# Antibody mutations against a nucleotidyl transferase domain

The target is a polymerase nucleotidyl transferase domain-containing protein, possibly just one domain of it, and the binder is an antibody Fv.

Target sequence: MTKIEKIKTRLREQVSYLKKQYHIKTLGIFGSYVRGEETPNSDLDILVEFESEYHFGLLTFCRLENYLSDLLGVQVDLVMKDSLKPKIGEQILSEVIYL

Starting design: VH: QVQLQQSGAELAKPGASVNLSCKASGYTFTDFDIHWVKQRPGQGLEWIGYIDPYNGDKSYNQQFKDKATLTADKSSSTAYMQLSRLTYEDSSVYYCARFDYYRSPFYKRSVVWGTGTTVTVSS VL: DVLMTQIPLSLPVSLGDQASISCRSSQNLSGGYSNTYLEWYLQKPGQSPKLLIYKVSKRASGVPDRFSGSGSGTDFTLKISRVEAEDLGVYYCFQLQYLPLTFGSGTKLEIK

Modelled complex:
Amino acid sequence: MTKIEKIKTRLREQVSYLKKQYHIKTLGIFGSYVRGEETPNSDLDILVEFESEYHFGLLTFCRLENYLSDLLGVQVDLVMKDSLKPKIGEQILSEVIYL
Amino acid sequence: QVQLQQSGAELAKPGASVNLSCKASGYTFTDFDIHWVKQRPGQGLEWIGYIDPYNGDKSYNQQFKDKATLTADKSSSTAYMQLSRLTYEDSSVYYCARFDYYRSPFYKRSVVWGTGTTVTVSS
Amino acid sequence: DVLMTQIPLSLPVSLGDQASISCRSSQNLSGGYSNTYLEWYLQKPGQSPKLLIYKVSKRASGVPDRFSGSGSGTDFTLKISRVEAEDLGVYYCFQLQYLPLTFGSGTKLEIK
Repeated sequence: MTKIEKIKTRLREQVSYLKKQYHIKTLGIFGSYVRGEETPNSDLDILVEFESEYHFGLLTFCRLENYLSDLLGVQVDLVMKDSLKPKIGEQILSEVIYL
Repeated sequence: QVQLQQSGAELAKPGASVNLSCKASGYTFTDFDIHWVKQRPGQGLEWIGYIDPYNGDKSYNQQFKDKATLTADKSSSTAYMQLSRLTYEDSSVYYCARFDYYRSPFYKRSVVWGTGTTVTVSS
Repeated sequence: DVLMTQIPLSLPVSLGDQASISCRSSQNLSGGYSNTYLEWYLQKPGQSPKLLIYKVSKRASGVPDRFSGSGSGTDFTLKISRVEAEDLGVYYCFQLQYLPLTFGSGTKLEIK
């Protein structure tokens, strides 16, 4: 089982909890792990979109990022979908694997 | 331009209360937490607490839990800190700050600090 | 509470020197694969603090590359490769890994 397949399995086990606790609308993986270009030191890129009425601050965002890092055994770089620039966003959305 | 404009200097007597304001401009006030920081003359920085202006959620450093009260007014885009039961040790500059964390790897982190309010407690 | 201890408290330098400032936390700020939310600020006299470094080693916008941060666990370092007059002031490390958020005691960078 590849590292990306282990990561996807682990995330899927938690997806209902994550969506409920953090009011997540969509959750996906993108970047080097999806393209098979990762190195041992690569961060895992996770794309997140929150329910439109939900808001939380800096500290909650940091805690979610590190919760995911500890859960998955890899440093996570958590990216909010609504913060993407249009051109880079198209590239990310073309490769993202939603869970 | 993101700015946090703080109220002017306060002179107060021991035992009194003061209310410090922090008016935000240049961004959507409810999108980011407001943090408050104390600095005594010639000394370091102490974190007081934060407030989420969207829903009023807040957290305090235990040292300030009985000293400071944080509020926010969405309609005026202004955060407030009330300091109660003032003592001479409350004489300090008080900063508000927007401690933002970039939600994308394509932007660098920024922190916007207010202009600071000097509080002097004197008989 | 996480105590942040800075060494030295005062660092006299000549312009053009390298400077190195240490910050030690009383608790481990990293755990395995977690991000470490450790920052460095510079405060010049009469001014608000200014962010220099975040997440241990990342430079904030507009910060020259002569500033670099490193470290892990409980031990962190800010280095200035060639001190300029505009770099003088008090440097603070700051952790936002755990509540309450805490600053280091400060290191004054000054001309000898």

The site includes a loop bearing His55, a helical stretch from Leu58 to Asp70, strand residues such as Asp45, Asp77 and Val79, and the nonpolar Ile88 and Ile92.

Binder residues carry H: (heavy chain) or L: (light chain), while target residues have no prefix. Numbering runs sequentially along each chain. None of these binders has been made or tested; all structures and binding effects are predictions. Each mutant builds on the working design, the best so far, and replaces it only when predicted to be better.

## H:Y101N

Problem: H:Tyr101, in CDR-H3, lies against Leu58 and Phe61. How does asparagine compare?

Solution: It is predicted to impair binding. Asparagine still touches Leu58 and hydrogen-bonds to its backbone, but leaves Phe61 to H:Tyr102. In this version of the loop, the bond may not repay the lost ring.

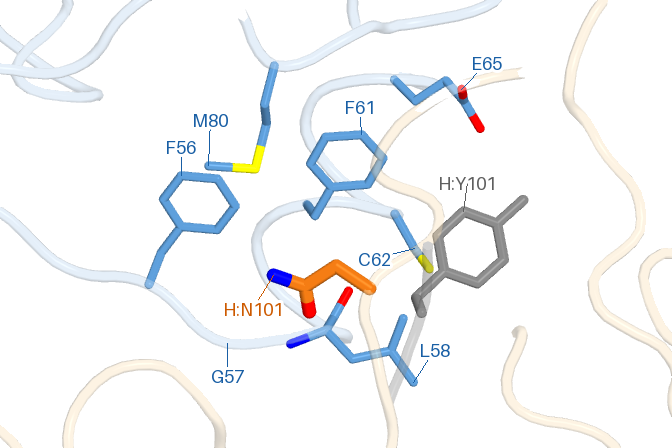
H:Y101N near Leu58 and Phe61, with the old side chain gray, the new one orange and target residues blue. The close-ups each come from a single predicted structure, whose polar contacts are dashed; the text counts only contacts that most of the models share.

## H:D52E/L:Y37D

Problem: H:Asp52 hydrogen-bonds to His55. L:Tyr37, in CDR-L1, rests on Cys62 and Asn66 and hydrogen-bonds to Glu65 and the Cys62 backbone. What happens when they become glutamate and aspartate, respectively?

Solution: The pair is strongly disfavored by the calculation, and no reliable binding arrangement emerges. Repulsion between L:Asp37 and Glu65 is plausible, but the mutations' effects cannot be separated.

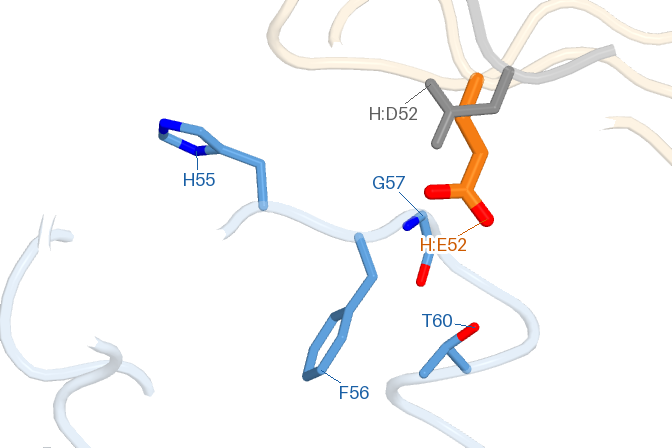
H:D52E beside His55, Phe56, Gly57 and Thr60.

## L:Y37L/L:L96M

Problem: Leucine replaces L:Tyr37, which engages Cys62, Glu65 and Asn66. Methionine replaces L:Leu96, which only grazes Leu59 and Cys62. What is the effect?

Solution: This mutant is a poorer predicted binder. L:Met96 reaches Leu58, while L:Leu37 retains only packing against Cys62. Losing tyrosine's hydrogen bonds is a likely cost, although either mutation could contribute.

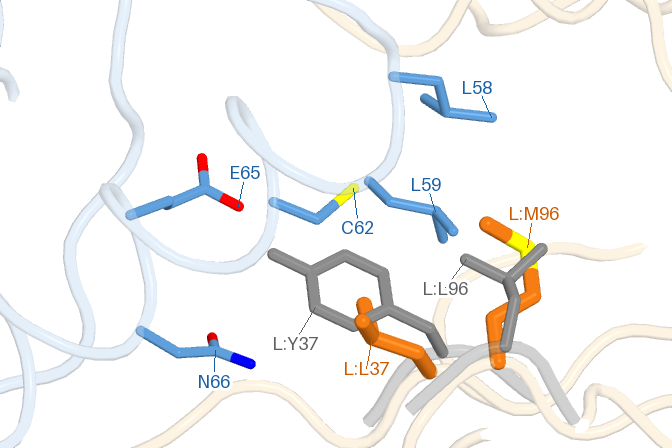
L:Y37L/L:L96M with Leu58, Leu59, Cys62, Glu65 and Asn66.

## H:T30N

Problem: H:Thr30, in CDR-H1, hydrogen-bonds to His55 through its own backbone. Does asparagine make a difference?

Solution: The mutation is predicted to be harmless but no real help, so threonine stays. H:Asn30 only brushes His55, suggesting that the original bond contributes little.

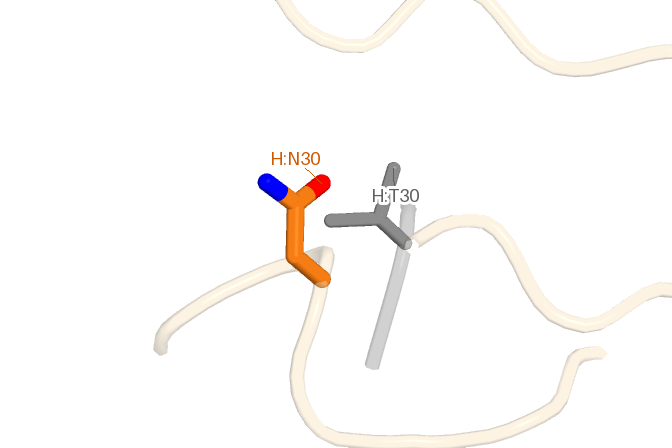
H:T30N, with no target residue close enough to draw.

## H:P105K/H:F106Y

Problem: In CDR-H3, H:Pro105 touches Val79, and H:Phe106 covers Ile88 and Ile92. How do lysine and tyrosine fare there?

Solution: Together they are predicted to improve binding, and both enter the working design. H:Lys105 forms a salt bridge with Asp45, and its backbone hydrogen-bonds to Asp77. H:Tyr106 keeps both isoleucine contacts and adds Phe30. Matching an acidic patch while preserving aromatic packing probably helps, though neither mutation can be credited alone.

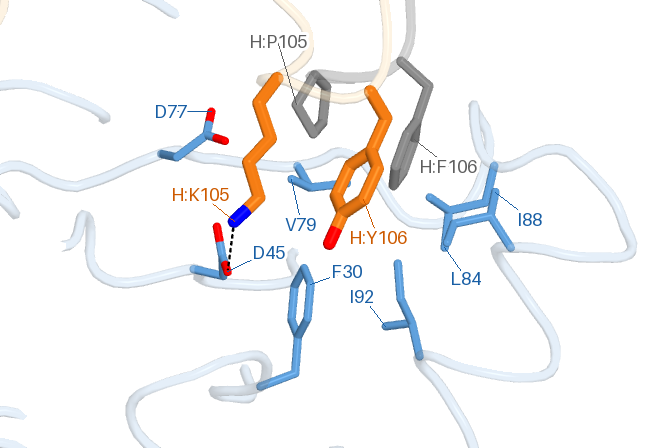
H:P105K/H:F106Y among Phe30, Asp45, Asp77, Val79, Ile88 and Ile92.

## H:Y101N with H:P105K/H:F106Y in place

Problem: H:Tyr101 now contacts Phe56, Gly57, Leu58, Phe61 and Met80, and hydrogen-bonds to the Phe56 backbone. What does asparagine do here?

Solution: This time it is favored by the calculation and carried forward. H:Asn101 touches both Leu58 and Phe61, H:Arg103 gains a backbone-to-backbone hydrogen bond with Met80, and H:Tyr106 reaches Leu84. The smaller residue may let the altered loop settle differently. A mutation's effect can thus reverse when its neighbors change.

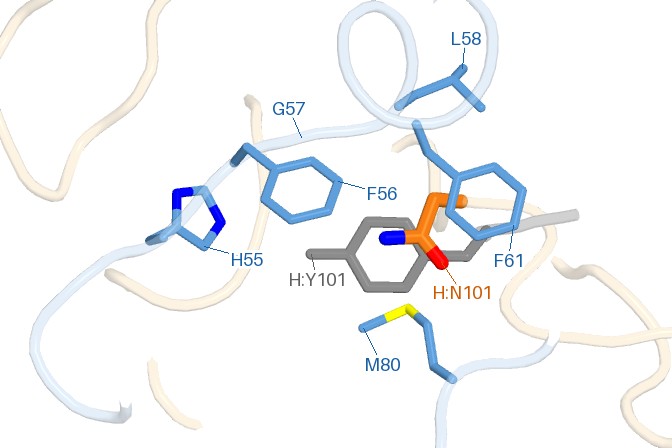
H:Y101N near Phe56, Leu58, Phe61 and Met80.

## L:N35A

Problem: L:Asn35, in CDR-L1, hydrogen-bonds to Glu65, Asn66 and the Val76 backbone, and lies against Gln75. What follows from trimming it to alanine?

Solution: The mutant scores far below the working design. Alanine makes only faint contact, and nearby L:Tyr37 loses its bond to Cys62. Asparagine's amide probably organizes a polar network that a methyl group cannot sustain.

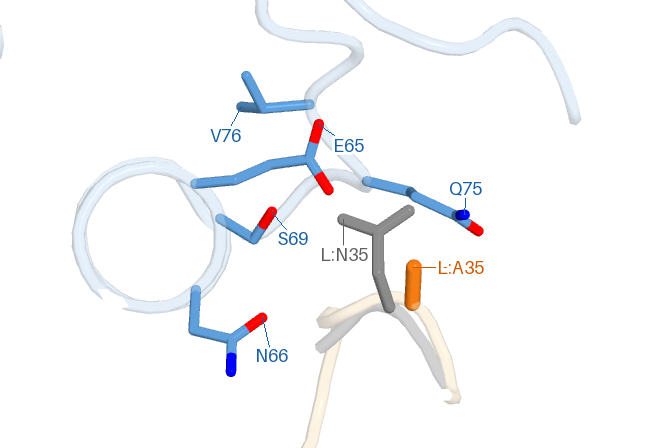
L:N35A facing Glu65, Asn66, Gln75 and Val76.

## L:Y37K

Problem: L:Tyr37 sits against Cys62 and Asn66 and hydrogen-bonds to acidic Glu65. How does positively charged lysine compare?

Solution: Lysine is predicted to be very harmful. The complex cannot be modelled with confidence, so its contacts are unknown. A complementary charge apparently cannot replace the ring and hydroxyl.

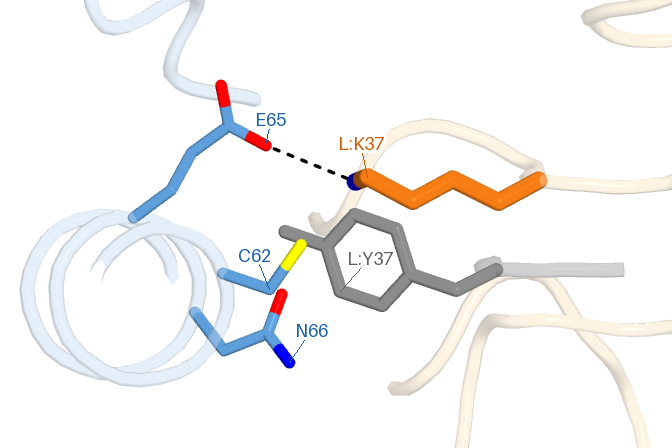
L:Y37K beside Cys62, Glu65 and Asn66.

## L:Y37F

Problem: L:Tyr37 hydrogen-bonds to Glu65 and the Cys62 backbone. What happens if only its hydroxyl is removed?

Solution: Phenylalanine is disfavored by the calculation. Its ring still meets Cys62 and Asn66, but the hydrogen bonds disappear, suggesting that the hydroxyl matters in its own right.

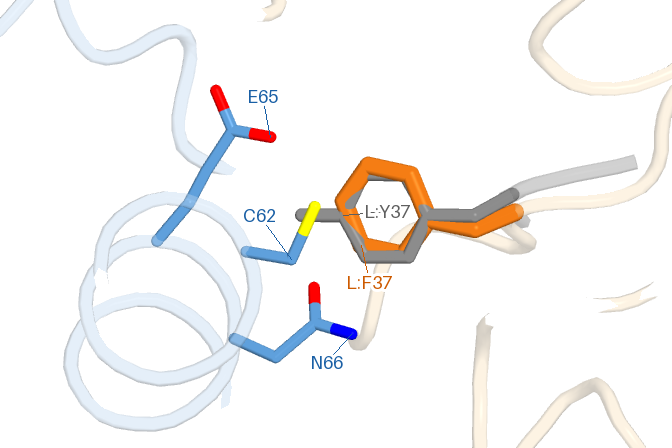
L:Y37F beside Cys62, Glu65 and Asn66.

## H:Y106I

Problem: H:Tyr106 spans Val79, Leu84, Ile88 and Ile92. How does isoleucine suit this nonpolar patch?

Solution: It makes a much poorer predicted binder. H:Ile106 contacts only Phe30 and Ile88, and H:Arg103 loses its backbone bond to Met80. The shorter, branched side chain probably cannot cover the patch as a ring does.

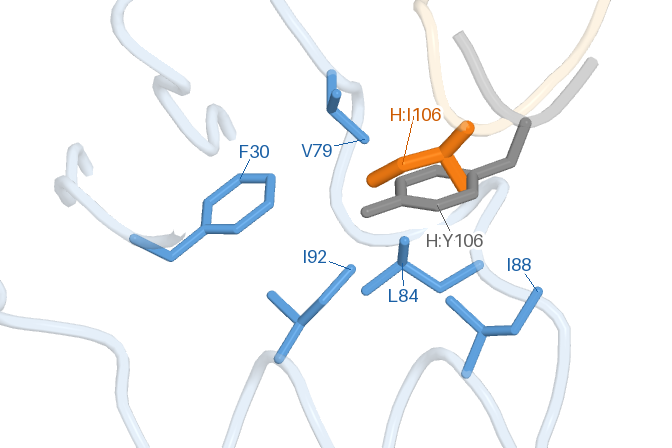
H:Y106I among Phe30, Val79, Leu84, Ile88 and Ile92.

## L:K55Y

Problem: L:Lys55, in CDR-L2, forms a salt bridge with Glu65. What does tyrosine do in its place?

Solution: It is predicted to impair binding severely, and the binder's placement becomes uncertain. The lost charge pairing is a likely cause, though the ring's bulk may also matter.

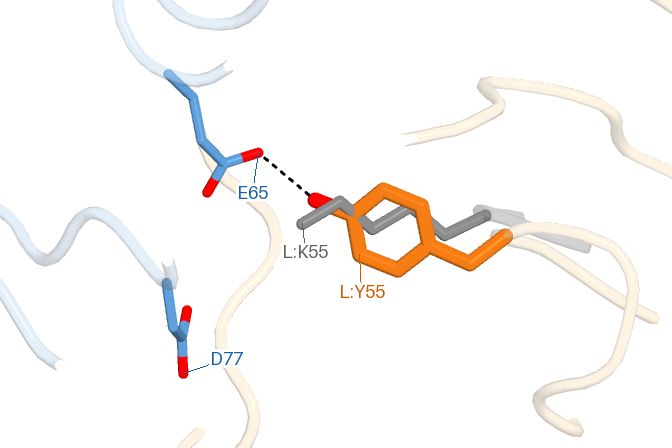
L:K55Y near Glu65 and Asp77.

## L:Y33N

Problem: L:Tyr33, in CDR-L1, leans on Ser69, Gly73 and Val74. How does asparagine fare?

Solution: The calculation strongly disfavors it. Asparagine keeps the same neighbors and adds a hydrogen bond to the Gly73 backbone, so local contacts do not explain the result. Losses between CDR-H3 and Leu58, Asp77 and Met80 may reflect a wider shift.

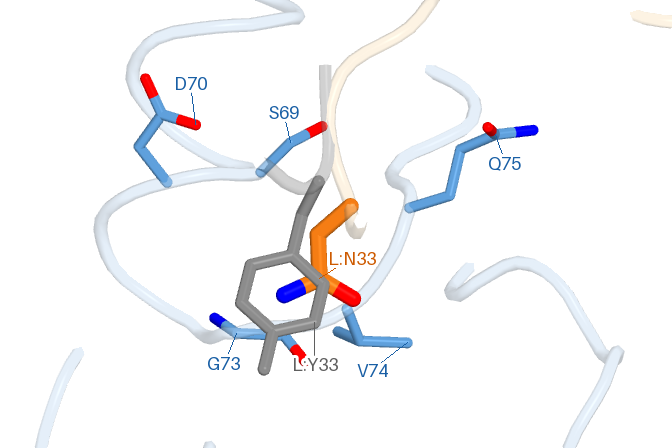
L:Y33N beside Ser69, Gly73 and Val74.

## L:L101P

Problem: L:Leu101, in CDR-L3, touches Leu59. What is the effect of proline?

Solution: Proline is predicted to be helpful and joins the working design. It scarcely reaches Leu59, but framework residue H:Trp47 now packs there, and H:Asn101 gains a hydrogen bond to the Phe56 backbone. The benefit may be indirect, with the compact, rigid residue helping others fit.

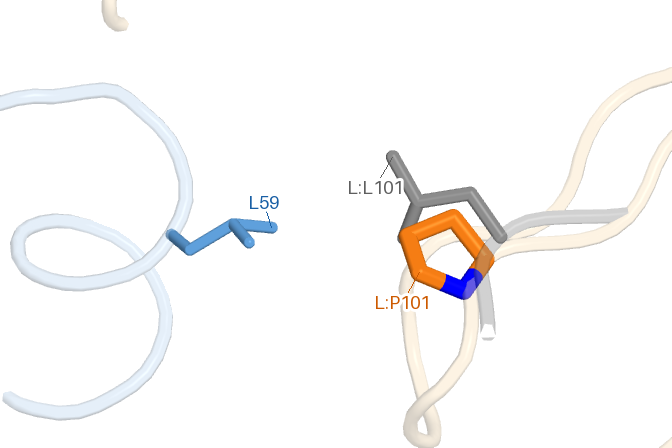
L:L101P next to Leu59.

## H:K105Y/H:Y106R

Problem: H:Lys105 pairs with Asp45 and touches Asp77, while H:Tyr106 covers the patch around Ile88. What if tyrosine and arginine reverse this order of charge and ring?

Solution: The mutant scores far below the working design. H:Tyr105 takes over much of the nonpolar patch, but the salt bridge vanishes and H:Arg106 finds no lasting partner on the target. The placement of the charge seems to matter as well as its presence.

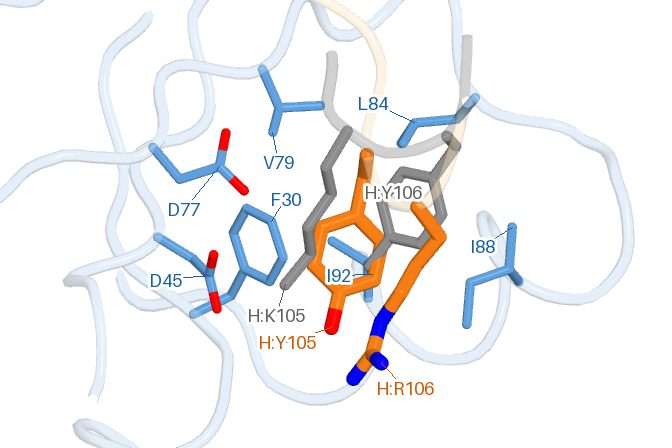
H:K105Y/H:Y106R among Phe30, Asp45, Asp77, Val79, Ile88 and Ile92.

## H:N101Y/L:Y37F

Problem: H:Asn101 touches Leu58 and Phe61 and hydrogen-bonds to the Phe56 backbone. L:Tyr37 bonds to Glu65, Asn66 and the Cys62 backbone. How do tyrosine and phenylalanine, respectively, compare?

Solution: The combination is predicted to be very harmful. Both rings pack against the target, with H:Tyr101 adding Met80, but neither keeps the hydrogen bonds. Given the earlier single mutants, both mutations may contribute.

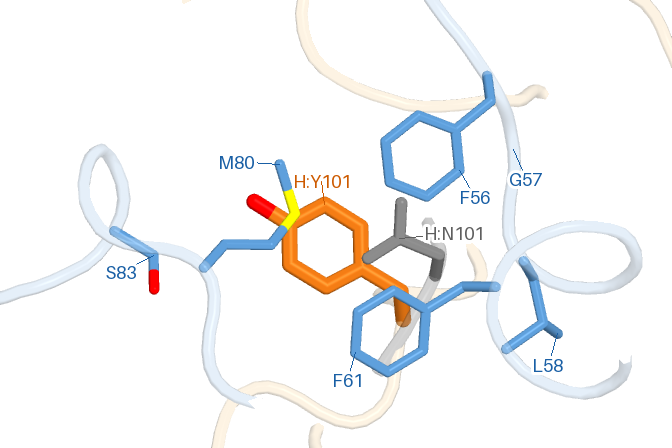
H:N101Y near Phe56, Leu58, Phe61 and Met80.

## The final design

The best design carries H:Y101N/H:P105K/H:F106Y/L:L101P. It is a far better predicted binder than the starting Fv, with a confidently modelled interface.

Final sequences: VH: QVQLQQSGAELAKPGASVNLSCKASGYTFTDFDIHWVKQRPGQGLEWIGYIDPYNGDKSYNQQFKDKATLTADKSSSTAYMQLSRLTYEDSSVYYCARFDNYRSKYYKRSVVWGTGTTVTVSS VL: DVLMTQIPLSLPVSLGDQASISCRSSQNLSGGYSNTYLEWYLQKPGQSPKLLIYKVSKRASGVPDRFSGSGSGTDFTLKISRVEAEDLGVYYCFQLQYLPPTFGSGTKLEIK

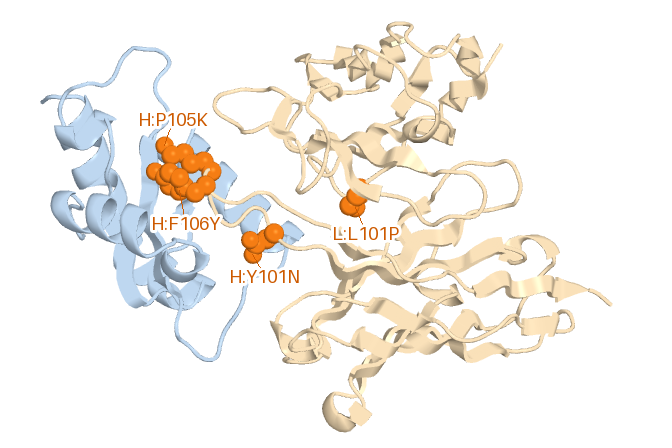
The final complex, with the target pale blue, the binder pale orange and side chains that differ from the start as orange spheres.

## What this target wants

In CDR-H3, the predictions favor positive H:Lys105 facing Asp45 and Asp77, followed by aromatic H:Tyr106 across Val79, Leu84, Ile88 and Ile92. Small, polar H:Asn101 is preferred once that pair is present.

In the light chain, they favor the ring of L:Tyr33, the amide of L:Asn35, both the ring and hydroxyl of L:Tyr37, and positive L:Lys55 opposite Glu65. Near Leu59, compact L:Pro101 is preferred, with H:Trp47 supplying nonpolar contact.

The predictions argue against shrinking L:Tyr33, L:Asn35 or H:Tyr106, replacing L:Tyr37 (especially with a charged residue), trading L:Lys55 for an uncharged ring, or reversing the charge and ring in CDR-H3.